# An antibody Fv against a bacterial ArsR-type helix-turn-helix protein

The site on this bacterial HTH ArsR-type domain-containing protein posed a problem of mixed chemistry. Acidic and basic side chains lay close together, alongside a tryptophan and strands whose backbone offered hydrogen bonds. A binder had to pair those charges while also covering the nonpolar surface between them.

Target sequence: MRDKIELFKVMSEPNRVRILMMLLQKPLCVCEITSILGLTTATVSNHLSYLRKEGFIEDEKEGKWINYRISQDIENTIVKNIIDSLPGWFSNEKEIKEDLAKVKSVDRYDIICSDKEDKKRN

Starting antibody: VH: EVQLVESGGGLVQPGGSLRLSCAASGFTLSDYSMNWVRQAPGKGLEWVSYISRSFGRTYYADSVKGRFTISRDNAKNSLYLQMNSLRAEDTAVYYCARERIDSIGGREVVLEDYWGQGTLVTVSS VL: DIVMTQSPLSLPVTPGEPASISCRSSQSLLDKKGNNALDWYLQKPGQSPQLLIYLGSNRFSGVPDRFSGSGSGTDFTLKISRVEAEDVGVYYCMQDFRKDTFGQGTRLEIK

Computed backbone of the complex, before any changes:
Amino acid sequence: MRDKIELFKVMSEPNRVRILMMLLQKPLCVCEITSILGLTTATVSNHLSYLRKEGFIEDEKEGKWINYRISQDIENTIVKNIIDSLPGWFSNEKEIKEDLAKVKSVDRYDIICSDKEDKKRN
Amino acid sequence: EVQLVESGGGLVQPGGSLRLSCAASGFTLSDYSMNWVRQAPGKGLEWVSYISRSFGRTYYADSVKGRFTISRDNAKNSLYLQMNSLRAEDTAVYYCARERIDSIGGREVVLEDYWGQGTLVTVSS
Amino acid sequence: DIVMTQSPLSLPVTPGEPASISCRSSQSLLDKKGNNALDWYLQKPGQSPQLLIYLGSNRFSGVPDRFSGSGSGTDFTLKISRVEAEDVGVYYCMQDFRKDTFGQGTRLEIK
């Protein structure tokens, strides 16, 4: 029972909900997610690790990039039901609408990942 | 210490089958994507197969697709390559290689950071 | 498919002298995020491959600074400023932009 209840805790952190809603639109890399959320790379990476280990998202390789996407072929019915329900619960939230607008234009910001994040690390 | 140890190679006739093993130590294998790479005697390196760390999605070179199957067993911390319908051109040393995700400038990038010693497969009449 | 072409295929070098190995790809390896998806490996005699350079120019941990990588797009170079006897082996470039593909290898030998 506790393992199933822990899956619902994904929604106890607003930024995890924002990530899931963005990834429902298309696959994104960590630096694109970081740019949209305005959080540190470390914070976003922790959220992505949590979501991946709980079965909500998966990473995939595209050349040297790691992209994240909503899990496909989900066998855990709780995970599937949460993912299926998120649009109905959150699509009308103002912050979510703003996030999704940025997702649509992320290709216009492709260079942000290579230039700005490097400068911040250094 | 990270180590990868391949085994299961040997002499087999064309059309035969072999199962290669790659025993991992010093890390949890299921946390990493893994590759099989082969090298025919006196030749260069050729990528064979890949298994992703997320959901174990599998990918194959065209030359082996439909004949080879990559898999892993998390309880044994081991990677496998099932090779069926073997041909003379499959004769090679087979390596397993670990794929690490590294963070550089806020990006997640992929490196093949550890390779095993290899196991020889010979397909000959 | 991306074709990787190395030159020279054989490189005899006197110890202490520099060495240079070229790798050319049939397509640009510069991804849309600004990274060159090209790695360099060394396979010493009787050993498995070991990573030397990743993303075109970054030395892997423990690799001596006499090794350096340069280039972008389709043309890449590995340089060894002063060859030592332990550098003998076959050098491979590899693209990881789409399905891993290795160059045919450059055999470095002491003459």

Numbering runs sequentially along each chain, rather than by an antibody convention. All structures and changes in binding described here were computed, not measured. Each mutant was compared with the parent sequence, meaning the best design up to that point.

## Heavy CDR-H2 and the target's acidic strand

The first edit was heavy Ser54→Phe. The serine lay against target Glu58 and hydrogen-bonded to target Asp59, including its backbone. The mutant was predicted to bind far worse and could not be placed reliably on the target. A phenyl ring cannot make those bonds and was probably too bulky.

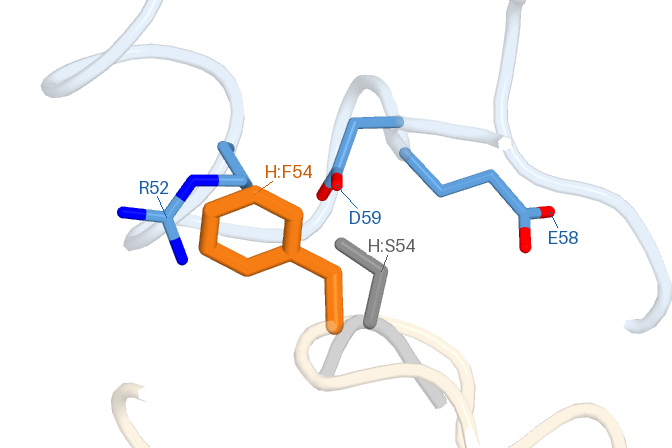
Heavy Ser54→Phe laid onto the parent's pose near target Arg52, Glu58 and Asp59, with the old side chain gray, the new one orange and target residues blue. In every panel, a dashed line is a polar contact in that particular model; the description keeps to bonds found in a majority of the models.

Next came heavy Arg53→Ile + heavy Arg107→Trp + light Leu38→Ile. Heavy Arg53 formed a salt bridge with target Asp59 beside target Arg52, heavy Arg107 rested on target Trp65 and Cys113, and light Leu38 grazed target Lys64. Predicted binding was much worse, with no dependable binding geometry. Losing the salt bridge may have contributed, though no edit could be singled out.

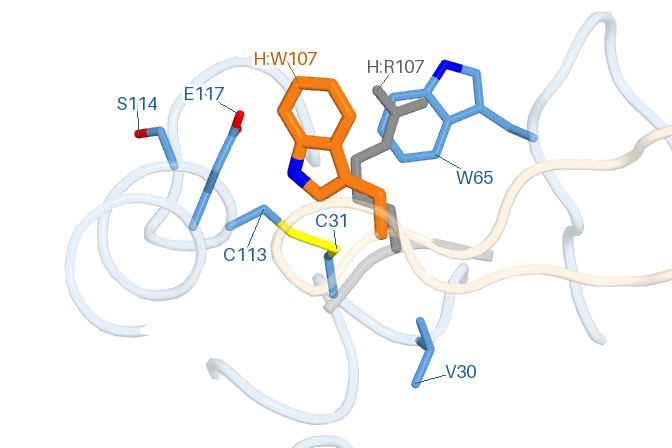
Heavy Arg107→Trp near target Val30, Trp65 and Cys113.

Heavy Ser54→Leu + heavy Arg57→Asn + light Asp39→Glu changed three polar contacts: the serine's bonds to target Asp59, the arginine's salt bridges to target Glu58 and Asp73, and the aspartate's to target Lys64. This combination was predicted to bind far worse, and its position was uncertain. Leucine and asparagine probably left the target's acidic patch short of partners.

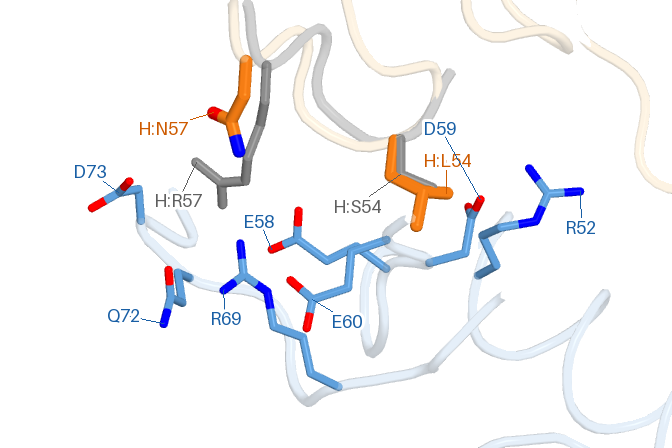
Heavy Ser54→Leu + heavy Arg57→Asn laid onto the parent's pose near target Glu58, Asp59 and Asp73.

Heavy Ser54→Lys + heavy Val110→Ile replaced the same serine and a valine that touched target Lys61 and Ile66 and bonded through its backbone to target Lys64. The prediction was for much worse binding, without a trustworthy complex. Lysine complements acids in charge, but like phenylalanine and leucine it may have been too large here; the isoleucine's share was unknown.

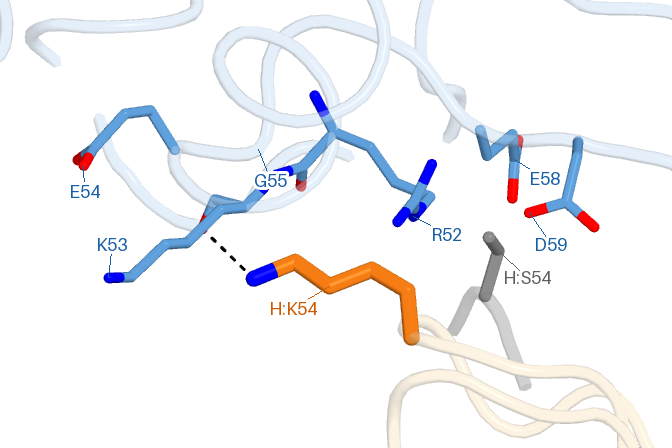
Heavy Ser54→Lys near target Arg52, Glu58 and Asp59.

## Around target Trp65 and the helix bearing Lys53

In light Lys33→Tyr + light Ala37→Ser, the outgoing lysine had paired with target Glu32 and lain on Trp65, while the alanine skimmed target Lys64. The mutant was predicted to bind better, and both edits entered the parent sequence. Tyrosine kept the Trp65 contact and hydrogen-bonded to target Glu62; serine brushed target Gly63 and Lys64. Light Asp96 lost its salt bridge to target Lys61. An uncharged neighbour may have suited the tryptophan, although the two edits were not separated.

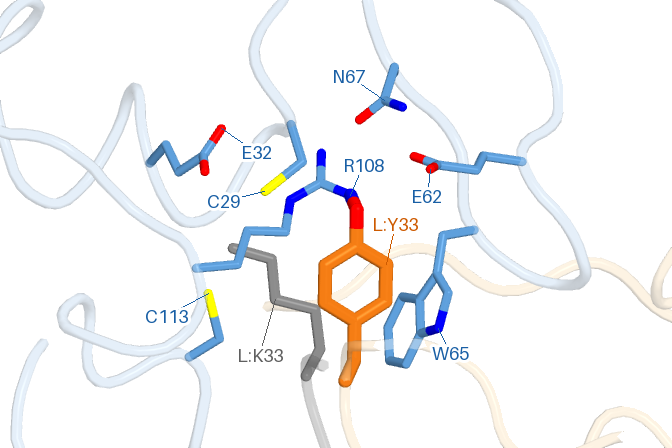
Light Lys33→Tyr near target Glu32, Glu62 and Trp65.

Heavy Arg53→Lys + heavy Glu108→Ile + heavy Val110→Asp followed. The arginine paired with target Asp59, the glutamate touched target Val30 and bonded to Tyr68 and the Ile66 backbone, and the valine lay against target Lys64 and Ile66. Binding was predicted to be far worse, and no convincing arrangement emerged. Removing a hydrogen-bond acceptor while placing a charge against Ile66 plausibly disturbed CDR-H3's fit along this strand.

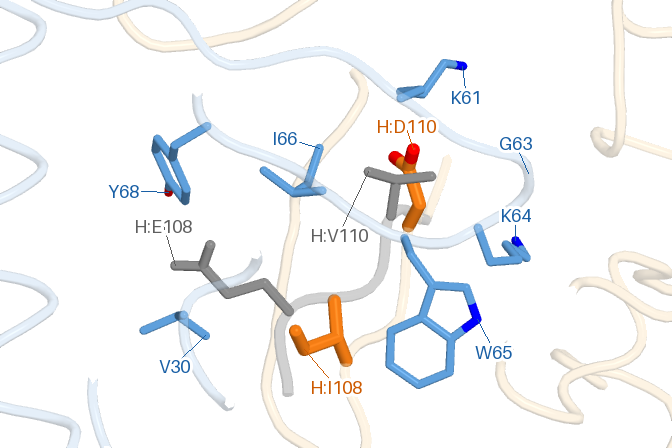
Heavy Glu108→Ile + heavy Val110→Asp laid onto the parent's pose near target Lys64, Ile66 and Tyr68.

Heavy Asp31→Asn neutralized a residue that formed a salt bridge with target Lys53. Predicted binding was essentially unchanged, so the parent sequence stayed. Asparagine only grazed the lysine, suggesting that the charge pair had added little, as is common where water competes.

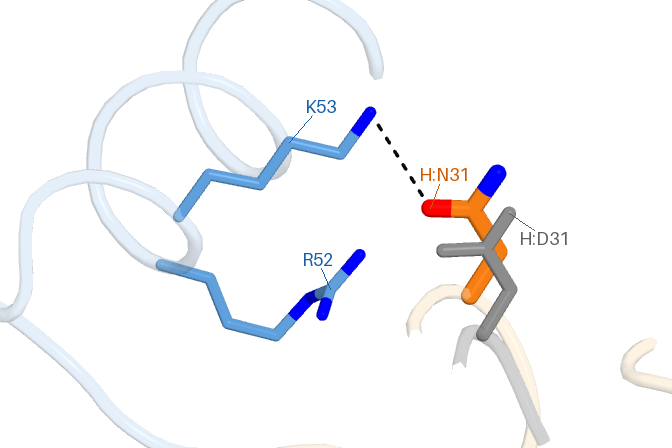
Heavy Asp31→Asn near target Arg52 and Lys53.

Light Ser37→Trp enlarged a residue in faint contact with target Gly63 and Lys64. This mutant was predicted to bind far worse and had no reliable placement. Alanine and serine had both fitted, so the indole ring probably lacked room.

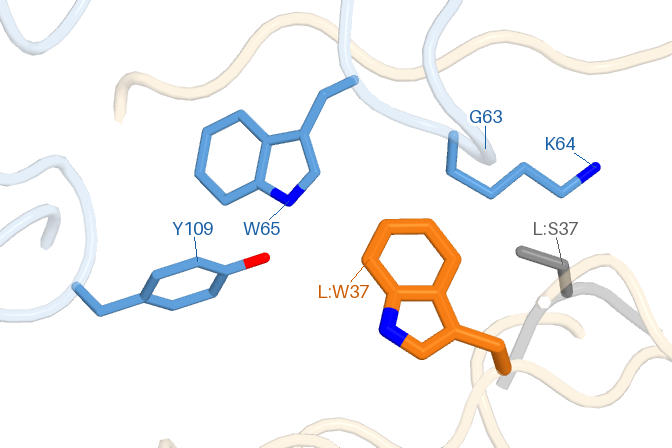
Light Ser37→Trp near target Gly63, Lys64 and Trp65.

Heavy Ile104→Leu + light Asn35→Tyr + light Phe97→Leu involved an isoleucine with no consistent target contact, an asparagine on target Trp65 and a phenylalanine just reaching target Gly63. Together they were predicted to bind better, and all three were carried forward. Tyrosine lay on Trp65, heavy Leu104 brushed it, and light Leu97 stayed near Gly63. Fuller cover of the tryptophan was one possible reason, but the contacts changed too little to settle it.

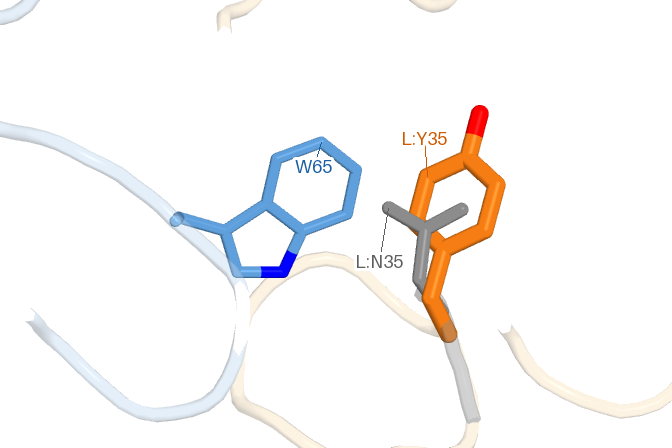
Light Asn35→Tyr beside target Trp65.

The next mutant carried heavy Asp31→Gln + heavy Arg53→Tyr + light Tyr33→Trp. In the parent, the aspartate paired with target Arg52 and Lys53, the arginine bonded to target Asp59 and Tyr68, and the tyrosine met target Glu62 and Trp65. It was predicted to bind much worse. Glutamine lost contact, and heavy Tyr53 hydrogen-bonded to target Arg52 but could only rest against Asp59. Tryptophan spread over target Cys29, Trp65, Arg108 and Cys113, while light Lys32 came close to the like-charged Arg108. Broader packing apparently could not offset the polar losses.

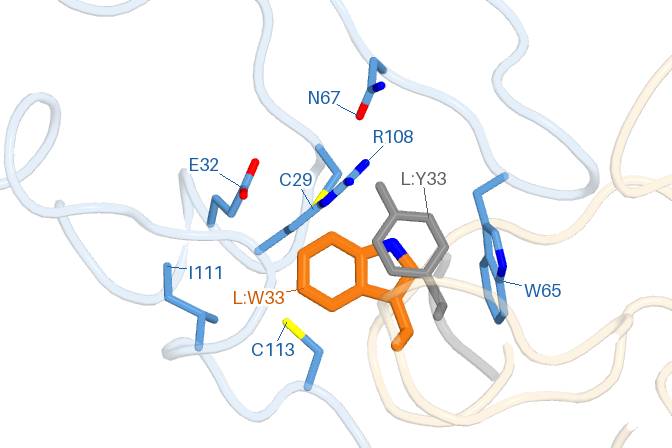
Light Tyr33→Trp near target Cys29, Trp65, Arg108 and Cys113.

Heavy Val109→Gln + light Tyr33→Arg + light Leu55→Asp altered three residues lying on target Trp65; the valine and leucine also touched target Lys64. Far worse binding was predicted. Aspartate gained a salt bridge to Lys64, but of the three only arginine still met Trp65, and heavy Glu108 lost its backbone bond to target Ile66. The tryptophan's surroundings had probably become too polar.

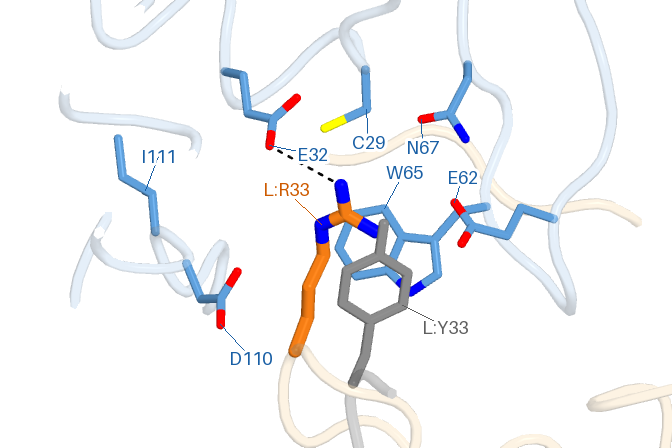
Light Tyr33→Arg near target Glu32, Glu62 and Trp65.

Heavy Asp31→Glu lengthened the acid that paired with target Arg52 and Lys53. The mutant was predicted to bind about as well as the parent and was not kept. Both salt bridges disappeared, leaving a faint touch on Lys53, while heavy Leu104 settled onto target Trp65 and heavy Arg107 onto target Cys29. As with asparagine, the charge pairing seemed dispensable.

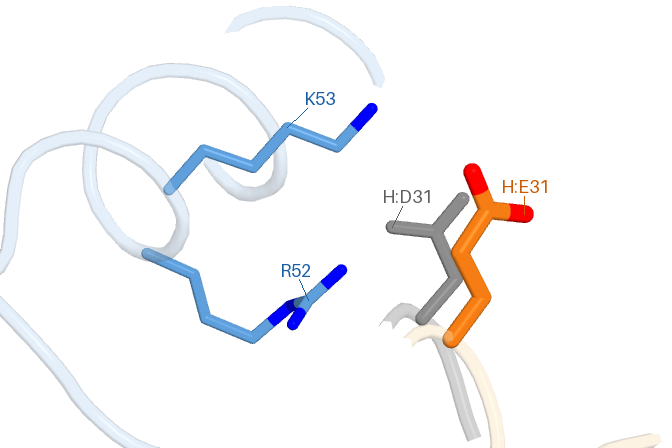
Heavy Asp31→Glu near target Arg52 and Lys53.

Light Tyr33→Val removed the ring that lay on target Trp65 and the hydroxyl bonded to target Glu62. Predicted binding hardly moved, and tyrosine was retained. Valine still contacted Trp65, which suggested that an uncharged contact there mattered more than aromaticity or the hydrogen bond.

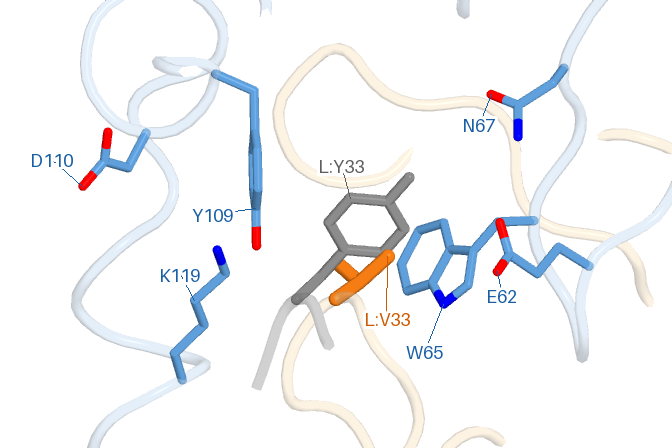
Light Tyr33→Val near target Glu62 and Trp65.

## The heavy-chain loops along the target's strands

Heavy Arg53→Val changed, on its own, the residue that lay beside target Arg52 and bonded to Asp59 and Tyr68. The mutant was predicted to bind worse. Valine scarcely reached Arg52 or Asp59, and heavy Asp31 lost both salt bridges. Arginine's reach and polar bonds apparently outweighed any repulsion from the neighbouring positive charge.

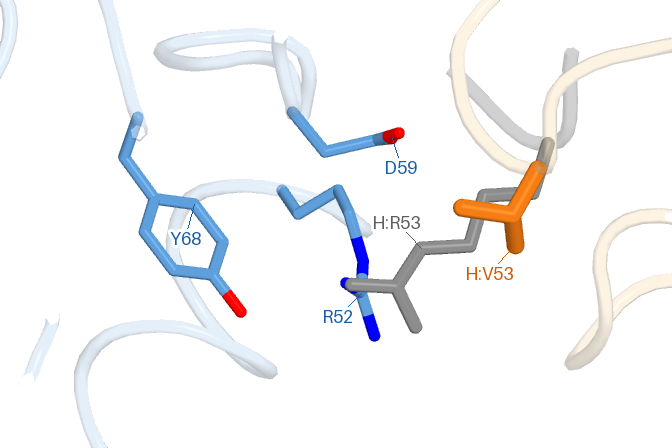
Heavy Arg53→Val near target Arg52, Asp59 and Tyr68.

Heavy Phe55→Leu trimmed a side chain resting on target Gly55, Glu58 and Ser71. Better binding was predicted, and leucine joined the parent sequence. It kept the Glu58 and Ser71 contacts, and heavy Ser54 gained one with target Arg52, though heavy Ile101 and Val110 lost packing on target Ile66 and Lys61, respectively. The smaller residue may have let the loop sit more comfortably; the contacts alone did not explain the gain.

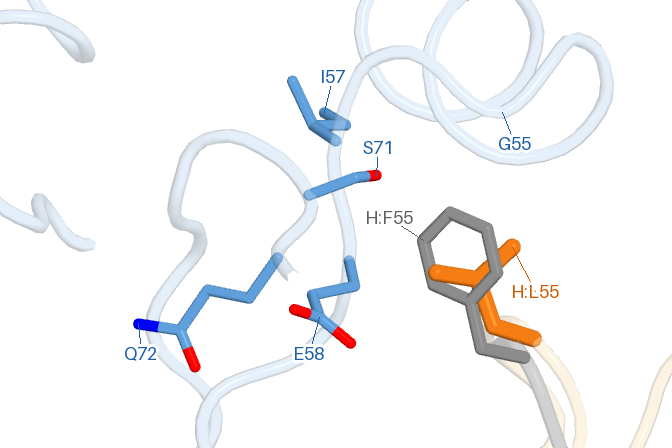
Heavy Phe55→Leu near target Gly55, Glu58 and Ser71.

In heavy Leu29→Ile + heavy Val109→Leu + heavy Val110→Thr, the original leucine had no lasting target contact. Heavy Val109 touched target Lys64 and Trp65, and heavy Val110 met target Ile66 and Lys64, including its backbone. The mutant was predicted to bind much like the parent, which stayed in place. Isoleucine remained clear of the target, and leucine kept the valine's contacts. Threonine preserved the backbone bond and Ile66 packing and added a bond to the Lys64 backbone. These modest changes of shape probably left the strand pairing intact.

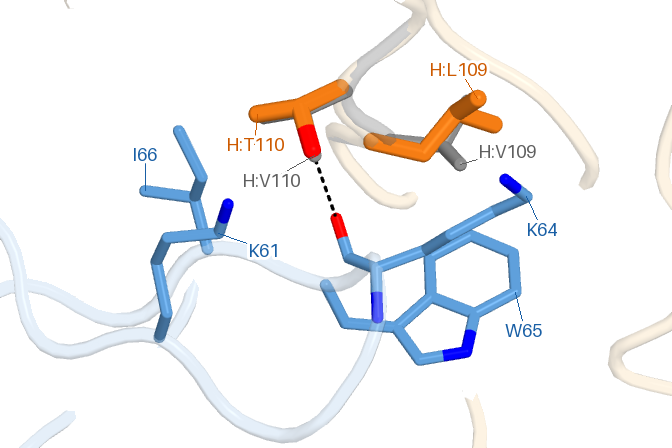
Heavy Val110→Thr + heavy Val109→Leu near target Lys64, Trp65 and Ile66.

Heavy Ser52→Leu + heavy Arg57→His + light Lys32→Trp replaced a serine grazing target Asp59, an arginine paired with target Glu58 and Asp73, and a lysine paired with target Glu62. This mutant was predicted to bind worse. Leucine pressed against Asp59, histidine hydrogen-bonded to Glu58, and tryptophan lay on Glu62, but the salt bridges were gone. Heavy Ser54 also exchanged its Asp59 bonds for one to target Arg52. The weakened polar network was a likely cause.

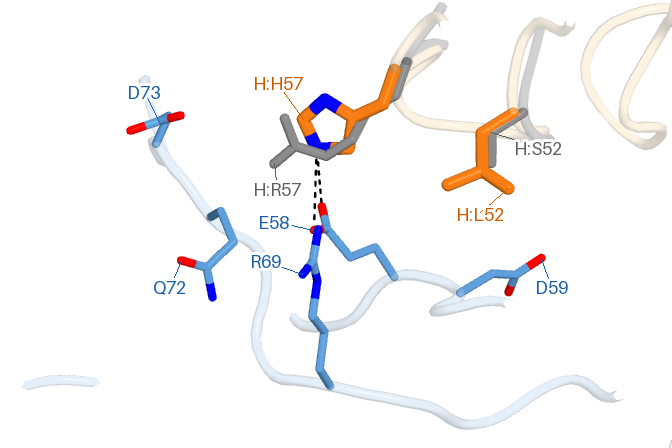
Heavy Arg57→His + heavy Ser52→Leu near target Glu58, Asp59 and Asp73.

## What the target wanted from a binder

The best design carried heavy Phe55→Leu + heavy Ile104→Leu + light Lys33→Tyr + light Asn35→Tyr + light Ala37→Ser + light Phe97→Leu. It was predicted to bind far better than the starting antibody, with moderate confidence in the modelled interface.

Final antibody: VH: EVQLVESGGGLVQPGGSLRLSCAASGFTLSDYSMNWVRQAPGKGLEWVSYISRSLGRTYYADSVKGRFTISRDNAKNSLYLQMNSLRAEDTAVYYCARERIDSLGGREVVLEDYWGQGTLVTVSS VL: DIVMTQSPLSLPVTPGEPASISCRSSQSLLDKYGYNSLDWYLQKPGQSPQLLIYLGSNRFSGVPDRFSGSGSGTDFTLKISRVEAEDVGVYYCMQDLRKDTFGQGTRLEIK

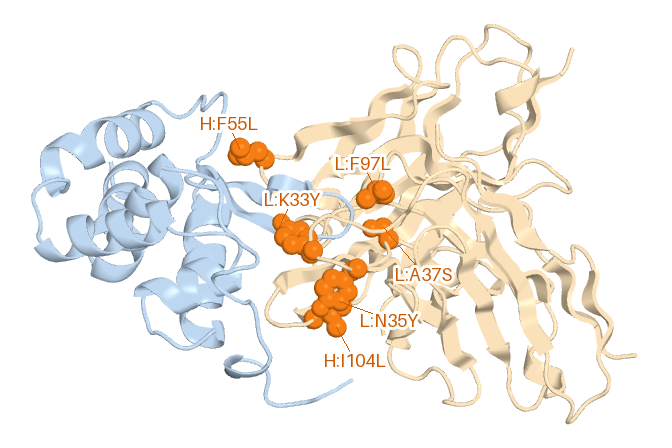
The whole final complex, with the target pale blue, the binder pale orange and side chains that differ from the start as orange spheres.

At target Glu58, Asp59 and Asp73, the predictions favored a small hydrogen-bonding serine at heavy 54, flanked by arginines at heavy 53 and 57, with leucine preferred to phenylalanine at heavy 55. Heavy Glu108 and Val110 held the backbone of target Ile66 and Lys64, and threonine was tolerated at heavy 110. Heavy Glu99 paired with target Lys61, and light Asp39 and Asp96 with target Lys64, though none was tested alone.

Around target Trp65, the predictions favored mostly uncharged packing: tyrosine or valine at light 33, tyrosine at light 35, and aliphatic residues at light 55 and heavy 104 and 109, much of this inferred from combined edits. Heavy 31 tolerated aspartate, asparagine or glutamate. The changes to avoid, by these predictions, were bulk at heavy 54 or light 37, loss of the CDR-H2 arginines, and trading the nonpolar cover of Trp65 for polar or charged side chains.